The binder, an antibody Fv, covers a helical face of dihydroneopterin aldolase from Pseudomonadota, where a small hydrophobic patch lies between an aspartate-rich stretch and the end of a neighbouring helix.

Target sequence: MNDTLLLKCRRLFLRGLTVQAYIGIHDFELHAAQRIVIDVDLYVSFAGTSPKDDRIDEVVDYDFVRAVVHARIAQGHVNLQETLCDDILTHLLEHTGVMAARVSTRKPDVYPDCEAVGVEVFRAKPGVL

Starting design: VH: EVKLLESGPGLVQPSQTLSLTCTVSGFSVTDYEMSWVRQPPGKGLEWIAAIEPDGDTEYNSALKSRLSINRDTSKSQVFLKMNSLQTEDTAIYFCTRKDGERGIRYWGPGTMVTVSS VL: DIQMTQSPPSLSASLGDKVTITCQASQDVGVYLAWYQQKPGKAPRQLIRYIMALNLGTPSRFSGSGSGRDFSFSISNVASEDIASYYCLQHRGKPTFGAGTKLEIK

The predicted pose of the binder on its target:
Amino acid sequence: MNDTLLLKCRRLFLRGLTVQAYIGIHDFELHAAQRIVIDVDLYVSFAGTSPKDDRIDEVVDYDFVRAVVHARIAQGHVNLQETLCDDILTHLLEHTGVMAARVSTRKPDVYPDCEAVGVEVFRAKPGVL
Amino acid sequence: EVKLLESGPGLVQPSQTLSLTCTVSGFSVTDYEMSWVRQPPGKGLEWIAAIEPDGDTEYNSALKSRLSINRDTSKSQVFLKMNSLQTEDTAIYFCTRKDGERGIRYWGPGTMVTVSS
Amino acid sequence: DIQMTQSPPSLSASLGDKVTITCQASQDVGVYLAWYQQKPGKAPRQLIRYIMALNLGTPSRFSGSGSGRDFSFSISNVASEDIASYYCLQHRGKPTFGAGTKLEIK
Repeated sequence: MNDTLLLKCRRLFLRGLTVQAYIGIHDFELHAAQRIVIDVDLYVSFAGTSPKDDRIDEVVDYDFVRAVVHARIAQGHVNLQETLCDDILTHLLEHTGVMAARVSTRKPDVYPDCEAVGVEVFRAKPGVL
Repeated sequence: EVKLLESGPGLVQPSQTLSLTCTVSGFSVTDYEMSWVRQPPGKGLEWIAAIEPDGDTEYNSALKSRLSINRDTSKSQVFLKMNSLQTEDTAIYFCTRKDGERGIRYWGPGTMVTVSS
Repeated sequence: DIQMTQSPPSLSASLGDKVTITCQASQDVGVYLAWYQQKPGKAPRQLIRYIMALNLGTPSRFSGSGSGRDFSFSISNVASEDIASYYCLQHRGKPTFGAGTKLEIK
């Protein structure tokens, strides 16, 4: 992790956001939704998002993250977890207060011999790192 | 506490220039996008102009040639000017604050502007 | 510029009904879709942000849903205090409101 992000940013996170998604290329995935678990980390600058008056409008809103995830899932079938991660990440980075983000998705129900199969992507805005 | 209060002339004649002032408190006008929304009597809401934190301005495309939005940070004020008034410009004019990705969150009570001979 | 088509223009409902208002955008507006209530003689008040997130003080009988270009707003168990006009707003581009929906109680 870049030391500049750790020193200049607050990390906001959602862990274990669970959704039903149409994702994957296998036949059983094409015809039914499956459980997907999503973790999100947002790195938001202290300079622009530190509250002075203990008010919600002074900080980045966790409901924005939930809305981005649910809206992307609602757009229909996705073939690859990579595509889902990248698309969520791109929309999260549209938020002016977000300097960098990490998104992971995982399928916990695909293989009987592992806990989950997943993808994780980290991306920062240009010039941040 | 966030407060917005519009003031304006009330009654103006066609072809004149409208000048509106929004006086705010509880925040800096350079920290948020400030905008104007109008509502003709009995009709819907129409966004007309905005000034961004960095000072960039945007205007409703149909009205752009007649509009100017400015601010004075030291007085905590936002201004709207509209040239060449017509009777169709009769409306309640609201000053608003946009809270980034949350959208327009705070509204003044509005000021009625009547354009009539 | 992004056009918002809101329907219906008016609704008449009985107390306890569920009502639904729709907005369709001419382009994808992402999550930048909000819903407003305006009672007679008052400024609008934002009820819902990010398509579906209820603002503080918005009763849980209000809901929003949709994605992309197609959005819905519903009031379950309509009450007399819900008499108002309702507007969607997209703010991904230059903000544009739907034309509004008047809700009346029979």

All structures and outcomes here are a model's predictions, plausible but untested by experiment. Numbering runs sequentially along each chain, not by an antibody scheme. Binder residues are marked VH or VL, and unmarked residues belong to the target.

## Trial 1: VH Y32W and VL M52Y

Two side chains of the starting design grow: VH Y32, which grazes R55 and D57, and VL M52, which rests on A67. The pair is predicted to improve binding and becomes the running best. VH W32 packs against D57, VL Y52 spans A67, H70 and A71, and VH R102 gains a hydrogen bond to the D57 backbone. The rings probably help by covering more surface, though neither can be credited alone.

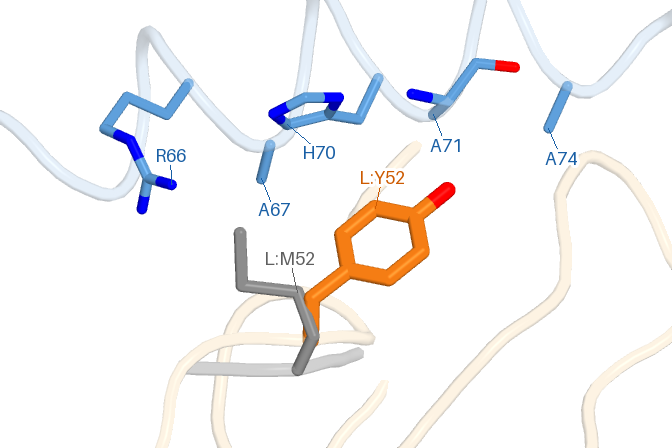
VL M52Y beside A67, H70 and A71, with the old side chain gray, the new one orange and target residues blue. In every panel, a dashed line is a polar contact in that particular model; some don't hold up in repeat predictions, and the text doesn't count them.

## Trial 2: VL R49W

Tryptophan replaces a framework arginine that forms salt bridges with D61 and D63. This variant is predicted to bind far worse than the running best. The model cannot place it reliably, but a bulky neutral ring is presumably a poor partner for two carboxylates.

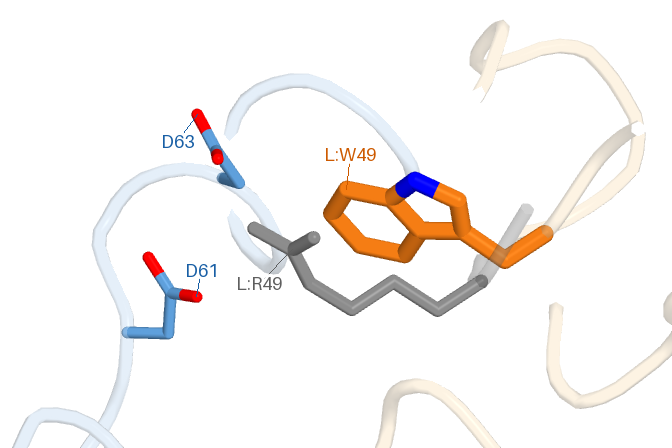
VL R49W with D61 and D63.

## Trial 3: VH R102G

The mutation removes an arginine that pairs with D61, lies against D57 and hydrogen-bonds to the backbone of I56, D57 and V59. It is expected to hurt. Glycine makes no lasting contact, and the loss of that polar network is the likely cost.

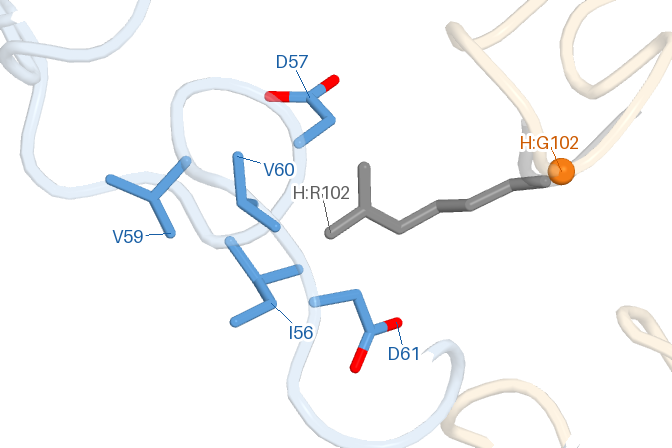
VH R102G near I56, D57, V59 and D61.

## Trial 4: VL Y32Q and VL Y50V

Both tyrosines touch F64, and VL Y50 also covers D61, D63 and A67. Replacing them is predicted to impair binding severely. VL Q32 has no stable contact, VL V50 loses D61, and VH E101 trades its hydrogen bonds to T96 for one to the backbone of the like-charged D61. Stripping two rings from around F64 probably loosens the centre of the interface.

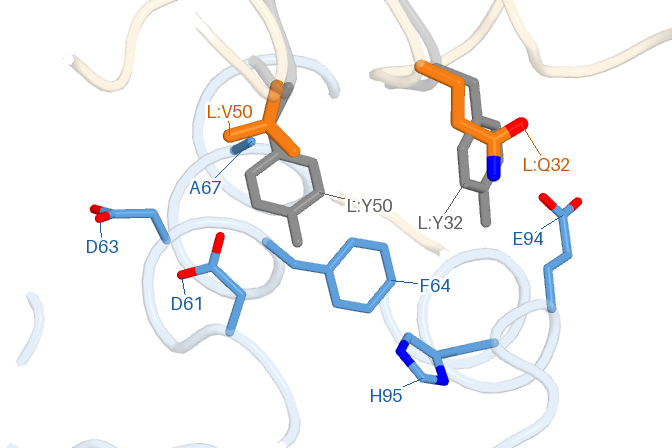
VL Y32Q and VL Y50V around D61, D63, F64 and A67.

## Trial 5: VH R97K

Lysine stands in for an arginine that sits near R55 and forms a salt bridge with D57. By the model, the result is less likely to bind. VH K97 only brushes D57, and VH R102 loses its hold on that residue too. Charge alone seems insufficient without arginine's reach and forked tip.

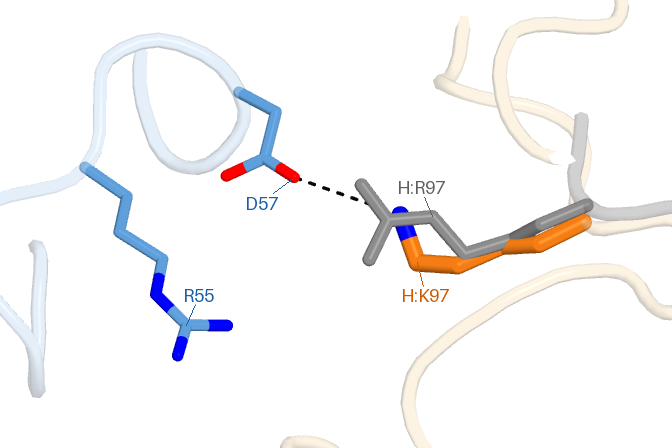
VH R97K beside R55 and D57.

## Trial 6: VH D99K and VL Y52S

One mutation reverses a negative charge close to D57, and the other removes the ring lying on A67, H70 and A71. Together they are expected to hurt. VH K99 merely skims the target, and VL S52 makes no consistent contact. Lost helix packing may outweigh any relief of repulsion, though the two effects are not separated.

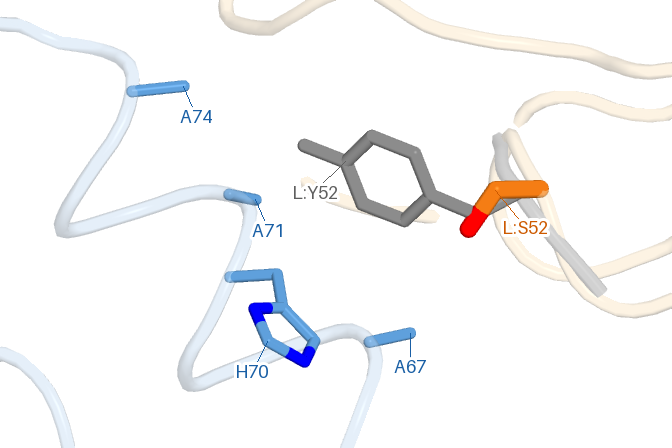
VL Y52S facing A67, H70 and A71.

## Trial 7: VL Y52H and VL A53H

Histidines replace VL Y52, on A67, H70 and A71, and VL A53, on D63. The design is predicted to bind much worse. VL H53 still meets D63, but VL H52 fails to settle on the helix, and VH E101 loses its bonds to T96. The smaller, more polar ring may suit the alanine surface poorly, although either mutation could contribute.

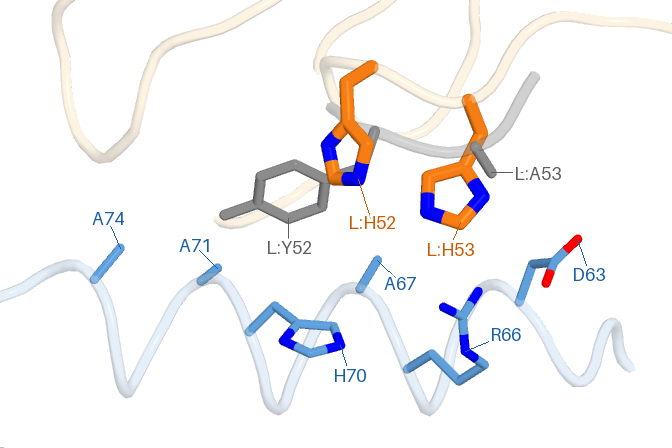
VL Y52H and VL A53H along D63, A67, H70 and A71.

## Trial 8: VL Y52K

Here the tyrosine covering A67, H70 and A71 changes alone. Lysine is predicted to impair binding. It reaches only H70, which suggests that a slim, charged chain cannot cover the two alanines as a broad ring does.

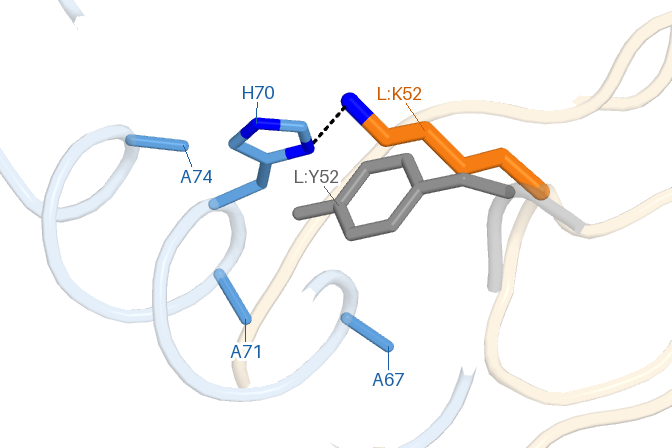
VL Y52K with A67, H70 and A71.

## Trial 9: VL R49E

The arginine bridging D61 and D63 becomes acidic. This reversal is expected to hurt. Both salt bridges disappear, VL E49 sits near D61, and VL Y50 no longer packs against that aspartate. Taken with the tryptophan result, this points to a need for positive charge here.

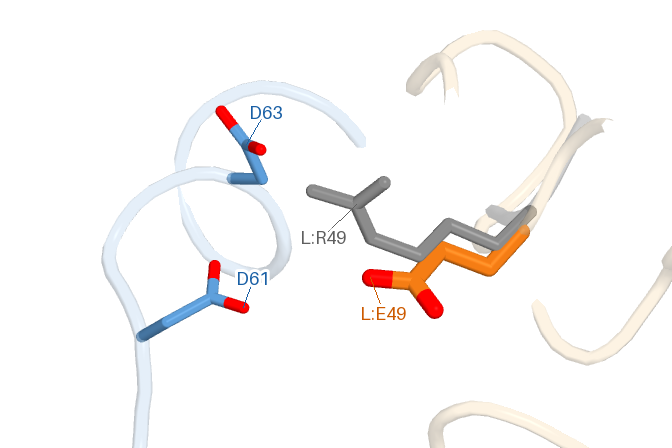
VL R49E opposite D61 and D63.

## Trial 10: VH W32E and VL Y52S

Polar side chains replace VH W32, which lies on D57, and VL Y52, which lies on A67, H70 and A71. The model finds this design far less likely to bind. Neither new residue keeps a contact, and VH R102 lets go of D57. Two packing sites vanish at once, and the acidic stretch may also repel the glutamate.

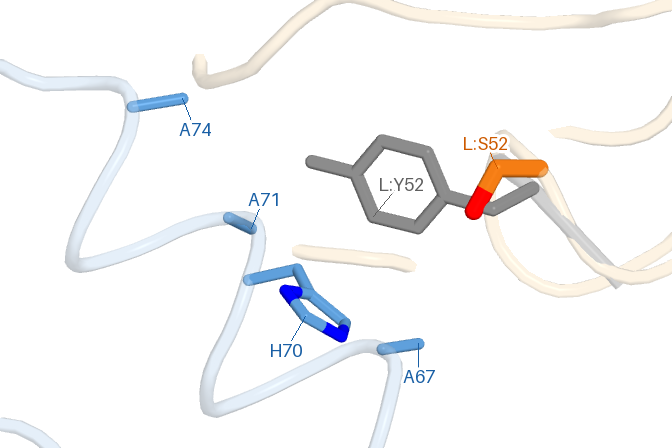
VL Y52S near A67, H70, A71 and A74.

## Trial 11: VH E101R and VL V31I

VH E101 hydrogen-bonds to H95 and T96, while VL V31 nestles against F64, A67 and V68. Reversing the first residue's charge and enlarging the second is predicted to impair binding greatly. No dependable structure of the complex emerges, so broken hydrogen bonds and crowding are only possible explanations.

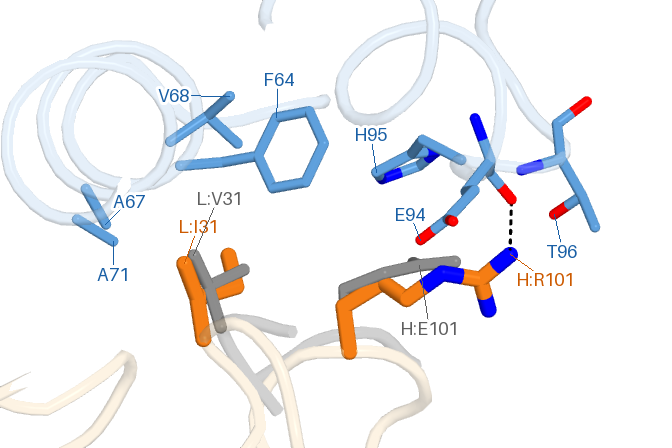
VH E101R and VL V31I with F64, V68, H95 and T96.

## Trial 12: VL Y50V

The tyrosine across D61, D63, F64 and A67 becomes valine, this time with VL Y32 intact. The variant is predicted to bind worse. Valine retains D63 and A67 but seems too short to span the rest, and VH E101 again moves from T96 toward D61. The larger setback in trial 4 suggests that VL Y32Q adds harm there.

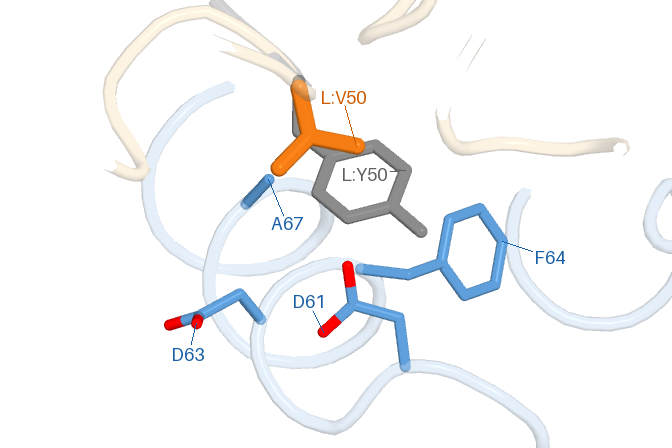
VL Y50V over D61, D63, F64 and A67.

## Trial 13: VH G26R and VH E101G

VH G26, in glancing contact with R55, gains a side chain, while VH E101, bonded to H95 and T96, loses one. The combination is expected to hurt. VH R26 stays peripheral, VH G101 holds nothing steadily, and VL Y32 and VL Y50 lose F64 and D63 respectively. The missing glutamate is the likelier cause, though it is not tested alone.

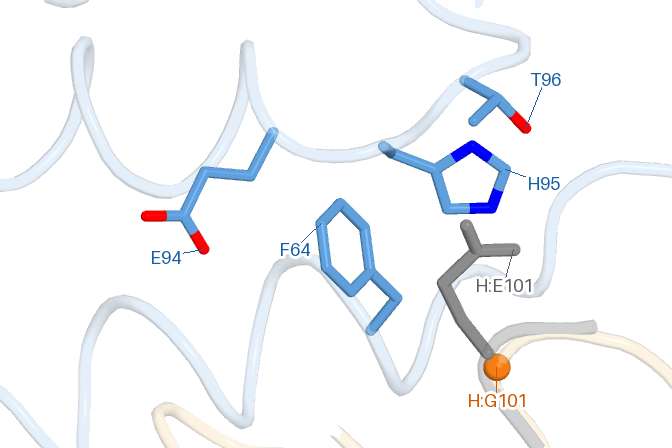
VH E101G near F64, H95 and T96.

## Trial 14: VL Y50T and VL Y52V

Short branched residues replace the tyrosines that together cover D61, D63, F64, A67, H70 and A71. Binding is much less likely, by the model. The binder's placement is too uncertain to read contacts from, but the outcome fits the cost of replacing either ring singly.

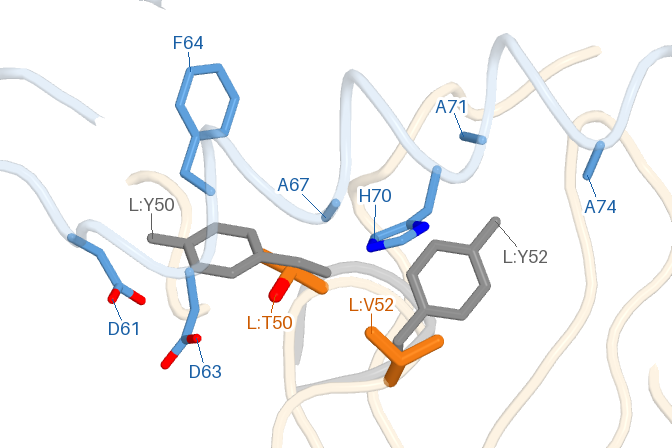
VL Y50T and VL Y52V along D63, F64, A67 and H70.

## Trial 15: VH D99H and VL V31L

Histidine replaces the aspartate near D57, and leucine the valine against F64, A67 and V68. These mutations are expected to hurt badly. There is no trustworthy arrangement of the complex to explain why. Both trials that enlarge VL V31 end this way, hinting at a tight site, but each carries a second mutation.

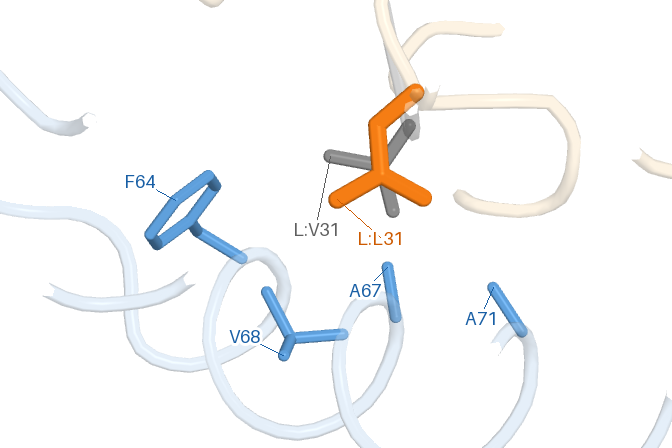
VL V31L beside F64, A67 and V68.

## Trial 16: VL A53S

A hydroxyl is added to the alanine that touches D63. This design is predicted to bind better and takes over as the running best. VL S53 packs against the same aspartate, so the contacts do not explain the gain. A small polar group may simply suit the carboxylate's surroundings.

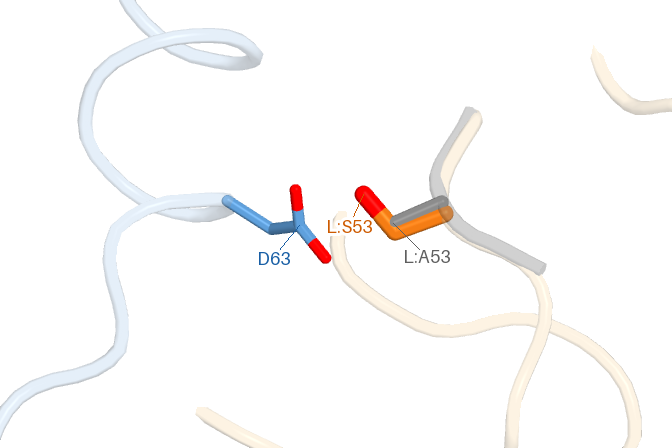
VL A53S next to D63.

## Trial 17: VL D28F and VL Y52K

VL D28 scarcely reaches Q75, while VL Y52 covers A67, H70 and A71 and now hydrogen-bonds to the A71 backbone. Changing both is predicted to impair binding sharply. VL F28 finds H91, but VL K52 keeps only H70, and VL S53 and VL S67 come away from D63 and A71. The new contact apparently cannot offset the looser fit along the helix.

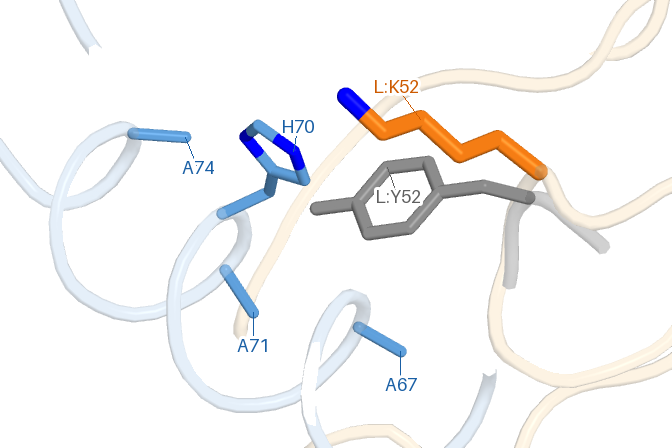
VL Y52K facing A67, H70, A71 and A74.

## The resulting design

The best design overall comes from trial 16 and carries VH Y32W, VL M52Y and VL A53S. It is predicted to bind better than the start, with moderate confidence in the modelled interface.

Final sequences: VH: EVKLLESGPGLVQPSQTLSLTCTVSGFSVTDWEMSWVRQPPGKGLEWIAAIEPDGDTEYNSALKSRLSINRDTSKSQVFLKMNSLQTEDTAIYFCTRKDGERGIRYWGPGTMVTVSS VL: DIQMTQSPPSLSASLGDKVTITCQASQDVGVYLAWYQQKPGKAPRQLIRYIYSLNLGTPSRFSGSGSGRDFSFSISNVASEDIASYYCLQHRGKPTFGAGTKLEIK

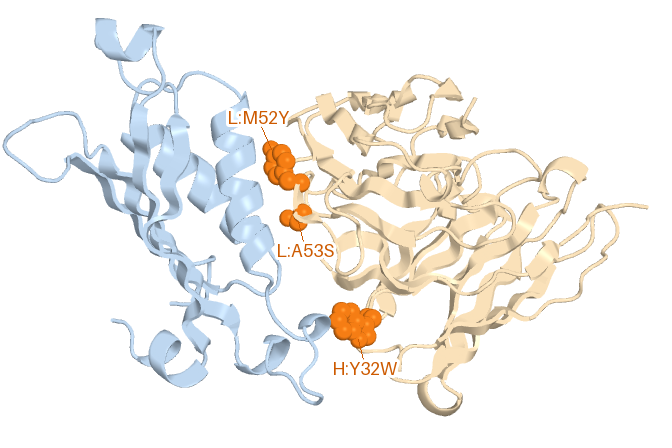
The final complex, with the target pale blue, the binder pale orange and the mutated side chains as orange spheres.

Against the acidic stretch, the predictions favor arginines: VH R97 for D57, VH R102 for D61 and the nearby backbone, and VL R49 for D61 and D63. Along the helix they favor broad rings, with VL Y50 and probably VL Y32 on F64, and VL Y52 across A67, H70 and A71. Beside D63, the small, polar VL S53 is preferred to alanine. VH W32 on D57, VH E101 at H95 and T96, and the compact VL V31 also look worth keeping, though that evidence comes only from paired mutations.

The changes to avoid are exchanging those tyrosines for smaller or charged residues, putting an acid opposite D61 and D63, and giving up the arginines, even for lysine in the case of VH R97.